The target is an acetyltransferase-like isoleucine patch superfamily enzyme from Bacillota.

Its sequence is: MECEETIVDTRDYRPEERKAGERINHLLFLLNQTEPSSPEYRSLLKELFKDKLGEGSFVGAGLHGAALDRVTIGKDVLVNTNALFMARGGITIEDHVMIASDASILTNNHDPYDRRVLPCRPVLIKEGAWIGAHAIVLPGVCIGRYAIVGAGSVVTKDIPDYGVAVGNPARVIRMLDPDKFPASE

We start from this 68-residue minibinder: SEKERIKRRIKMLKDFRSRYQEILIELMQEAQDDPEKAEELKEIIESVKAIIAQLNAEIAQLKKELAQ

Predicted structure:
Amino acid sequence: MECEETIVDTRDYRPEERKAGERINHLLFLLNQTEPSSPEYRSLLKELFKDKLGEGSFVGAGLHGAALDRVTIGKDVLVNTNALFMARGGITIEDHVMIASDASILTNNHDPYDRRVLPCRPVLIKEGAWIGAHAIVLPGVCIGRYAIVGAGSVVTKDIPDYGVAVGNPARVIRMLDPDKFPASE
Amino acid sequence: SEKERIKRRIKMLKDFRSRYQEILIELMQEAQDDPEKAEELKEIIESVKAIIAQLNAEIAQLKKELAQ
């Protein structure tokens, strides 16, 4: 995926960035004390993601992470329980994506000489991709349309459209037939 | 209406489930036919089974919501 690395220095946050982070942390706290089946839960999800949570999408209990205002979620996405979104580099999740329990989407590292400095690269998860339970997606990775990331995999490089990848580091071991899936819109 | 939106989502999830069920059958046949790939395909097969299970659970939850 073509992306530009950005640098976040945690010592240099502006007041508005600090306020945004405090808001996100507060909403996560409230969300994770609310019954997921309740209207209050869905209202908190909408407040957390605002216009960046597409129609029909749901994020399950136990969501945690940072910079969730940098997450965009398309339509009819299902994020199962205990997802970790470290979103300082930006996370884009397109329509119809399914993310299984305990998956981690990471968009930043720590500089090895100064851990307070965060190199950030965005993650893009394309339409219809499926991210397996306990899978980890590293900064700067693009997961292709209808790709499958096997449970427990660590994805260090892009996965092509319709690719099935497993392992740590994940390797593409099979291509699905594009004709079994809807045409690109 | 909210109920019509839920019905459309159930239909979409059922369509995806059918596609993954077909893929699962093909993978299981390939694993039976090609012992050299059986271990590699085992992880894919389990991943596709997990997708189907997740779809079943979401469909069931939406049907419950539709009945309310």
């Amino acid at each position: 995926m073509e992306c530009e690395e950005t640098i976040v220095d945690t010592r240099d946050y502006r007041p508005e960035e600090r306020k945004a982070g405090e808001r996100i942390n507060h909403l996560l706290f409230l969300l994770n004390q609310t019954e997921p089946s309740s209207p209050e839960y869905r209202s908190l999800l909408k407040e957390l993601f605002k216009d960046k949570l597409g129609e029909g999408s749901f994020v399950g209990a136990g969501l945690h992470g940072a910079a969730l205002d940098r997450v965009t979620i398309g339509k009819d996405v299902l994020v199962n329980t205990n997802a970790l979104f470290m979103a300082r580099g930006g996370i884009t999740i397109e329509d119809h994506v399914m993310i299984a329990s305990d998956a981690s989407i990471l968009t930043n590292n720590h500089d090895p000489y100064d851990r307070r400095v965060l190199p950030c690269r965005p993650v893009l998860i394309k339409e219809g991709a499926w991210i397996g339970a306990h899978a980890i997606v590293l900064p700067g990775v693009c997961i292709g349309r209808y790709a499958i990331v096997g449970a427990g995999s660590v994805v260090t490089k892009d996965i092509p459209d319709y690719g099935v990848a497993v392992g740590n580091p994940a390797r593409v071991i099979r291509m699905l037939d594009p004709d079994k899936f809807p045409a690109s819109e | 209406s909210e109920k019509e939106r839920i019905k459309r989502r159930i239909k979409m999830l059922k369509d995806f489930r059918s596609r993954y069920q077909e893929i699962l059958i093909e993978l299981m046949q390939e694993a039976q036919d090609d012992p050299e790939k059986a271990e590699e395909l085992k992880e894919i097969i389990e991943s596709v089974k997990a997708i189907i299970a997740q779809l079943n659970a979401e469909i069931a939850q939406l049907k419950k919501e539709l009945a309310q």

All the structures and binding changes here are computed predictions rather than experimental observations.

Our first variant swaps Ala50 to Thr in the binder's second helix, where the alanine just grazes the target's Trp130. Predicted binding is reduced relative to the starting design, our baseline. The variant cannot be placed on the target with confidence, so we can only suspect that a branched side chain fits poorly beside that ring.

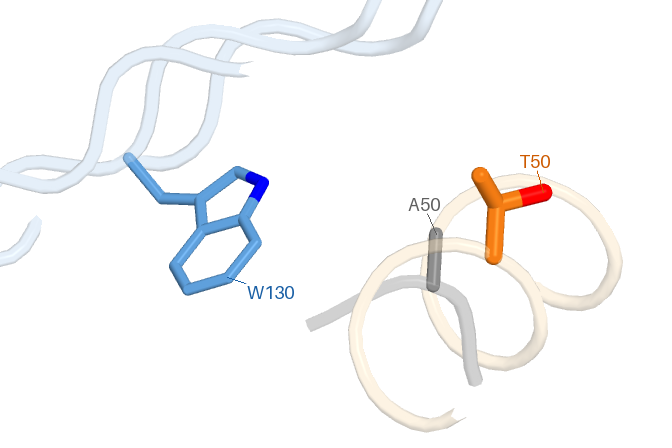
Ala50 to Thr beside the target's Trp130, with the old side chain in gray, the new one in orange and target residues in blue. These views use one predicted model apiece and draw its polar contacts as dashes; only those that persist from model to model count as bonds in the text.

Suppose we swap Ala50 to Val instead, offering Trp130 threonine's shape without the hydroxyl. The calculation disfavors this too. Again there is no reliable bound arrangement. Since polar and nonpolar replacements both lose, their shared bulk or branching is the likelier problem, and both suit a helix less well than alanine does.

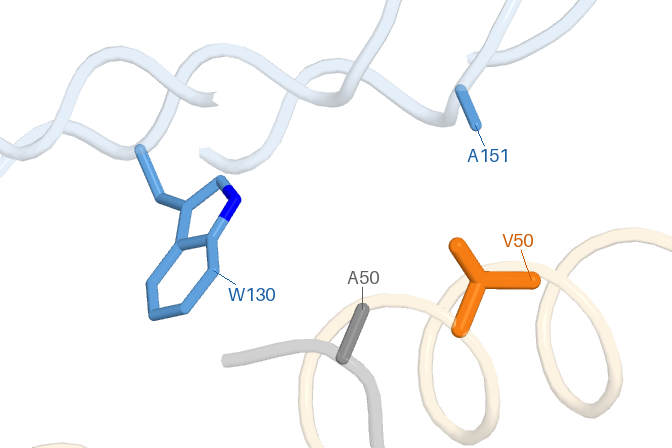
Ala50 to Val, with the target's Trp130 and Ala151.

On the same helix we swap Ile44 to Thr. The isoleucine rests against Val164, Ile173 and Arg174, all in strands of the target. Predicted binding is greatly reduced. We get no trustworthy placement, but the smaller, more polar threonine probably cannot cover this largely greasy surface.

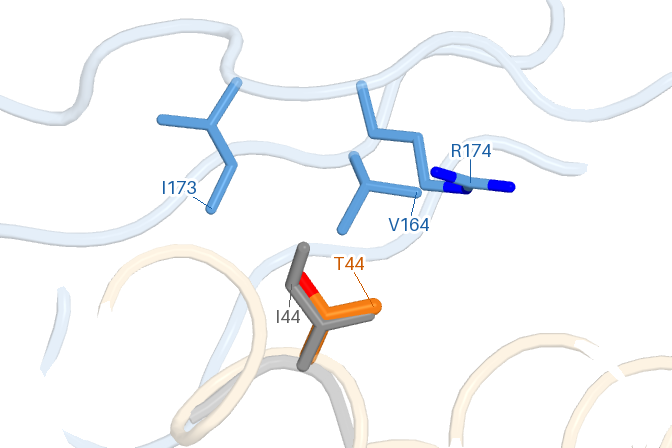
Ile44 to Thr, laid onto the earlier design's pose, with the target's Val164, Ile173 and Arg174.

Now take Glu58 to Gln, farther along the second helix, where the glutamate lies against Leu78 in a target loop. Predicted binding is greatly improved, and this variant becomes the baseline. Gln58 keeps the leucine contact, while the binder's Gln54, a turn away, gains a hydrogen bond to the target's Asn80. A neutral amide may help that neighbor settle into place, which would make the benefit partly indirect.

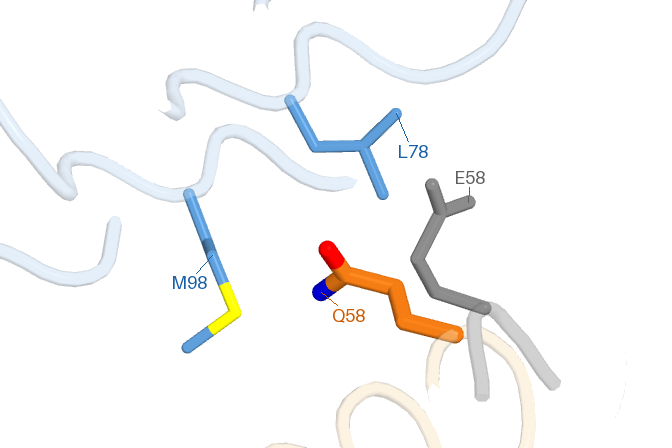
Glu58 to Gln, with the target's Leu78 and Met98.

Carrying Gln58 forward, we cross to the binder's first helix and swap Glu22 to Trp. This glutamate forms a salt bridge with Lys180, in a helix of the target. The variant is strongly disfavored by the calculation. No dependable complex emerges, plausibly because a bulky, neutral ring cannot replace the charge pairing.

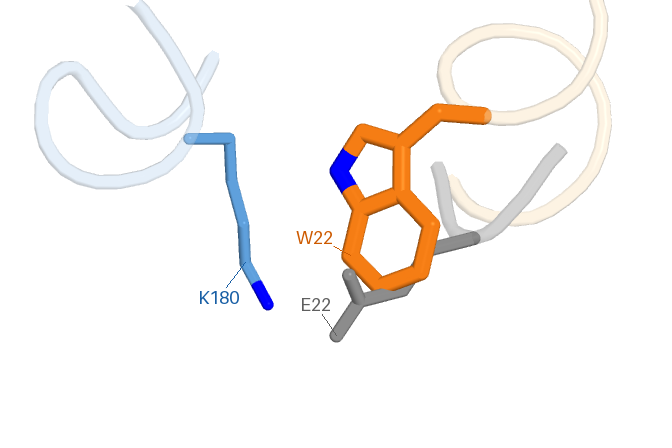
Glu22 to Trp, with the target's Lys180.

One turn back, we try Arg19 to Asp. The arginine hydrogen-bonds to the backbone of the target's Lys180 and lies along that residue, Phe181 and Pro182. Here predicted binding is sharply reduced. The binder's position becomes uncertain. Aspartate is short and cannot donate that hydrogen bond, so it likely gives up both of arginine's roles.

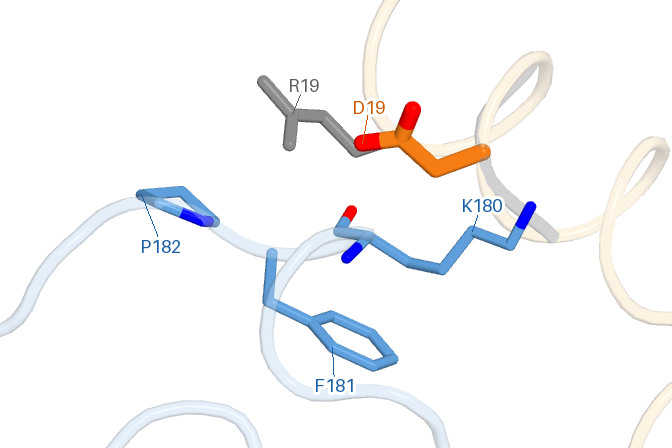
Arg19 to Asp, laid onto the earlier design's pose, with the target's Lys180, Phe181 and Pro182.

Next door, we swap Tyr20 to Ile, replacing a ring that leans on the target's Phe181. The calculation heavily disfavors the change. The binder adopts a different pose, with Ile20 against the target's Ile148. Contact between the two aromatic rings may help set the baseline's orientation in a way that a smaller hydrophobic group cannot.

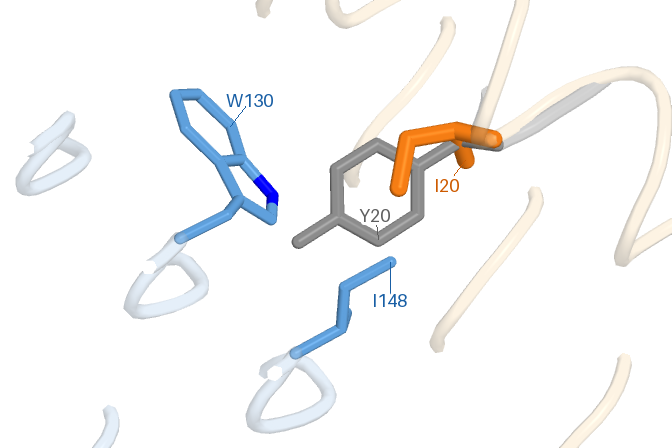
Tyr20 to Ile, with the old binder laid onto the new pose and the target's Trp130 and Ile148 drawn.

What about Glu26 to Trp? This first-helix glutamate also makes a salt bridge with the target's Lys180. Predicted binding is reduced by a wide margin. The variant has no convincing placement, but the result suggests that the lysine is best served by acidic partners at both binder positions, 22 and 26.

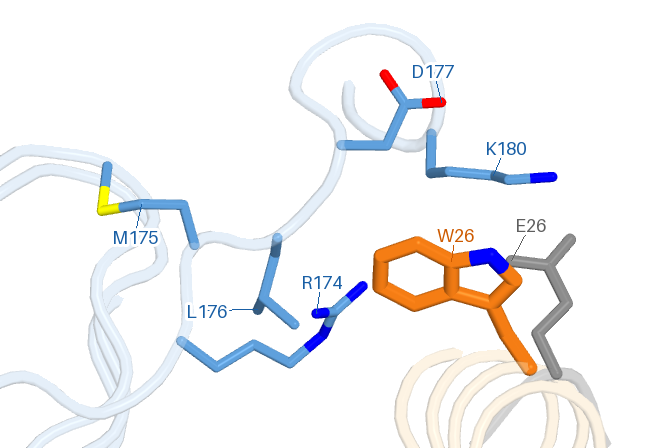
Glu26 to Trp, with the target's Arg174, Met175, Leu176, Asp177 and Lys180.

We return to Ala50 to Val, now in the Gln58 baseline, where the alanine sits more snugly against the target's Trp130. The swap is strongly disfavored by the calculation. Valine, although larger, only brushes the ring. The binder's Gln54 loses its hydrogen bond to the target's Asn80 and its contact with Leu78, and the binder's distant Arg9 loses a hydrogen bond to the backbone of the target's Gly56. The branched side chain may nudge the whole binder out of its fit.

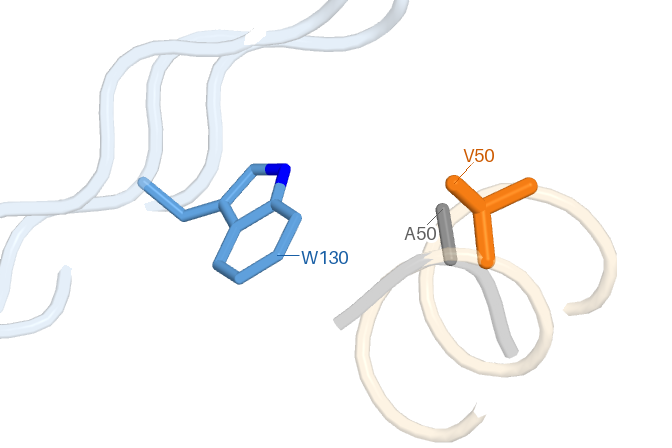
Ala50 to Val, with the target's Trp130.

Earlier in the second helix, we swap Leu41 to Gln. The leucine makes only glancing contact with the target's Arg174. Predicted binding is much reduced. Glutamine touches Arg174 just as lightly, while the binder's Arg19 loses its hydrogen bond to the backbone of the target's Lys180. The local contacts do not explain this; perhaps leucine helps hold the binder's helices together.

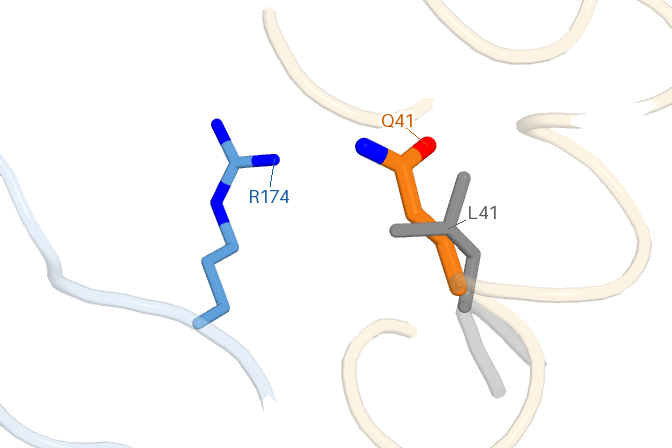
Leu41 to Gln, with the target's Arg174.

Now consider Gln54 to Phe, also in the second helix. The glutamine lies against the target's Leu78, Met98 and Trp130 and hydrogen-bonds to its Asn80. Predicted binding is improved, giving us a new baseline with both Phe54 and Gln58. The ring contacts those same target residues, without the hydrogen bond. Elsewhere, the binder's Leu27 and Ala50 ease away from the target's Arg174 and Trp130, respectively. An aromatic ring on this mostly hydrophobic patch seems to outweigh those losses.

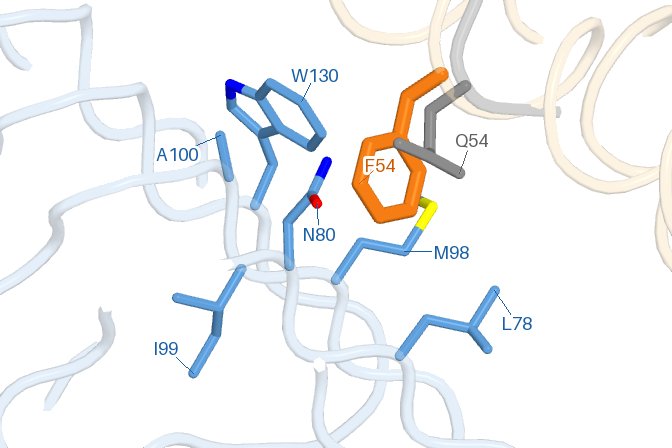
Gln54 to Phe, with the target's Leu78, Asn80, Met98, Ile99, Ala100 and Trp130.

With Phe54 in place, we swap Gln58 to Glu, restoring the charge on the side chain that meets the target's Leu78. Predicted binding is essentially unchanged, and the baseline keeps Gln58. Glutamate holds the same leucine contact. Glutamine's earlier advantage may therefore have depended on the binder's Gln54 and its hydrogen bond, which phenylalanine cannot make.

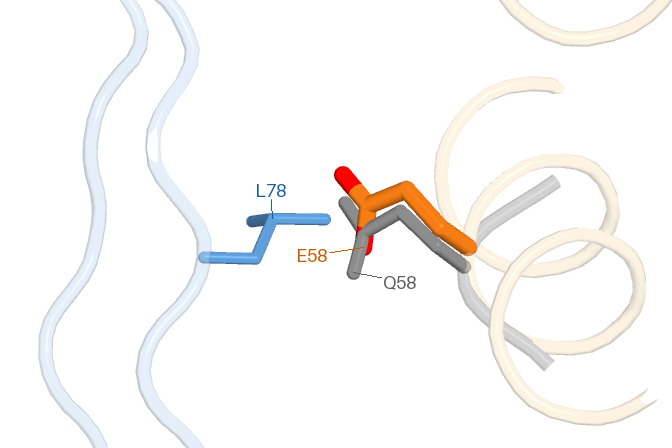
Gln58 to Glu, with the target's Leu78.

Near the start of the first helix, we try Arg9 to Asn. The arginine forms a salt bridge with Asp76 in a target loop. The calculation has no real preference, so the baseline stands. The shorter asparagine scarcely reaches Asp76, which suggests that this salt bridge adds little, perhaps because water competes for it.

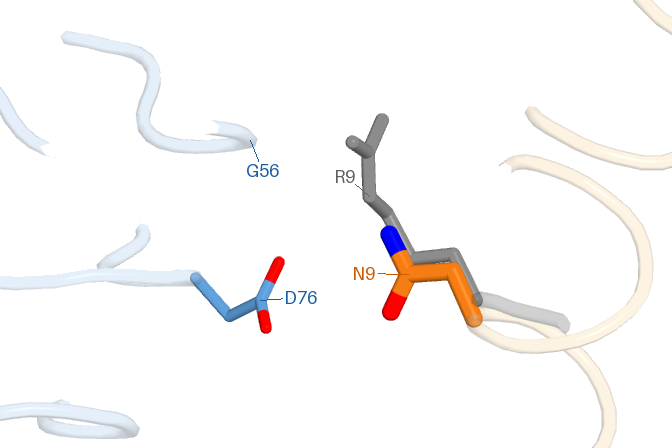
Arg9 to Asn, with the target's Gly56 and Asp76.

Swapping Glu22 to Arg reverses the charge of a side chain paired with the target's Lys180. This leaves predicted binding greatly reduced. Arg22 finds no lasting partner on the target, although the binder's Leu27 regains contact with the target's Arg174. Both tryptophan and arginine lose here, so the missing salt bridge is the likely common cause, and arginine may add repulsion.

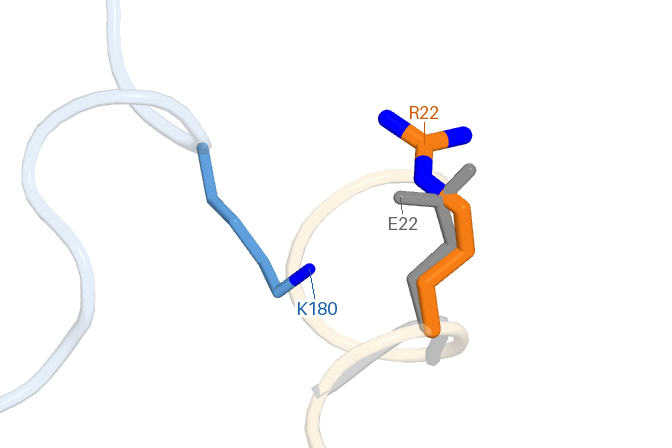
Arg replacing Glu22, with the target's Lys180.

Then we swap Arg19 to Phe, where the arginine runs along the target's Lys180, Phe181 and Pro182 and hydrogen-bonds to the lysine's backbone. The calculation strongly disfavors it. Phenylalanine keeps those neighbors, and the binder's Leu27 again meets the target's Arg174, but the hydrogen bond is gone. Taken with the aspartate variant, this suggests that the position needs arginine's polar tip as well as its reach.

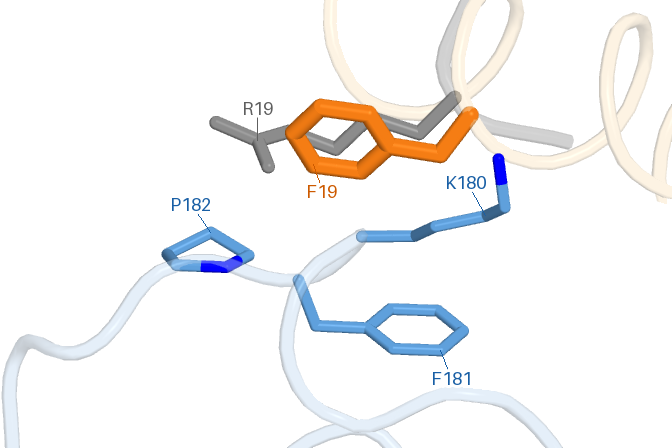
Arg19 to Phe, with the target's Lys180, Phe181 and Pro182.

The best design overall carries Gln54 to Phe and Glu58 to Gln. Its predicted binding is greatly improved over the start, and its interface is modelled with confidence.

Its sequence is: SEKERIKRRIKMLKDFRSRYQEILIELMQEAQDDPEKAEELKEIIESVKAIIAFLNAQIAQLKKELAQ

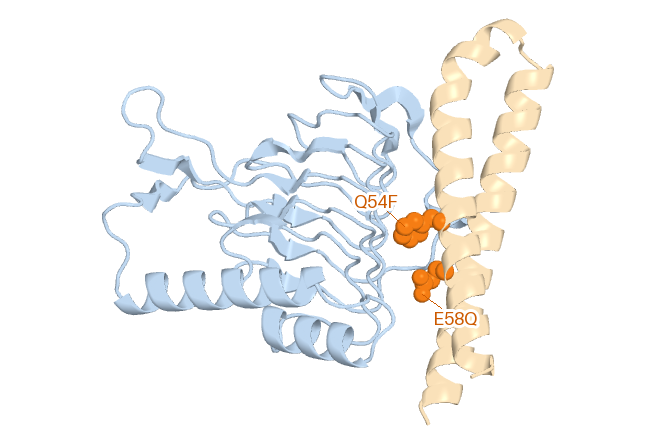
The whole final complex, with the target in pale blue, the binder in pale orange and the changed side chains, Phe54 and Gln58, as orange spheres.

So what does this target want from a binder? Along the binder's second helix, the predictions favor hydrophobic side chains: Ile44 against the target's Val164, Ile173 and Arg174, and Phe54 against its Leu78, Met98 and Trp130. They prefer a small alanine at binder position 50 over threonine or valine, and leucine at 41 over glutamine. At 58, neutral glutamine is favored alongside Gln54, but the charge matters little once Phe54 is present.

Along the first helix, the predictions favor acidic Glu22 and Glu26 around the target's Lys180, Arg19 donating a hydrogen bond to that lysine's backbone, and aromatic Tyr20 against the target's Phe181. The binder's Arg9 appears more negotiable. By these calculations, the things to avoid are trading those acids for bulky or positive groups, giving up that backbone hydrogen bond, making positions 41 or 44 polar, and putting a branched side chain at 50.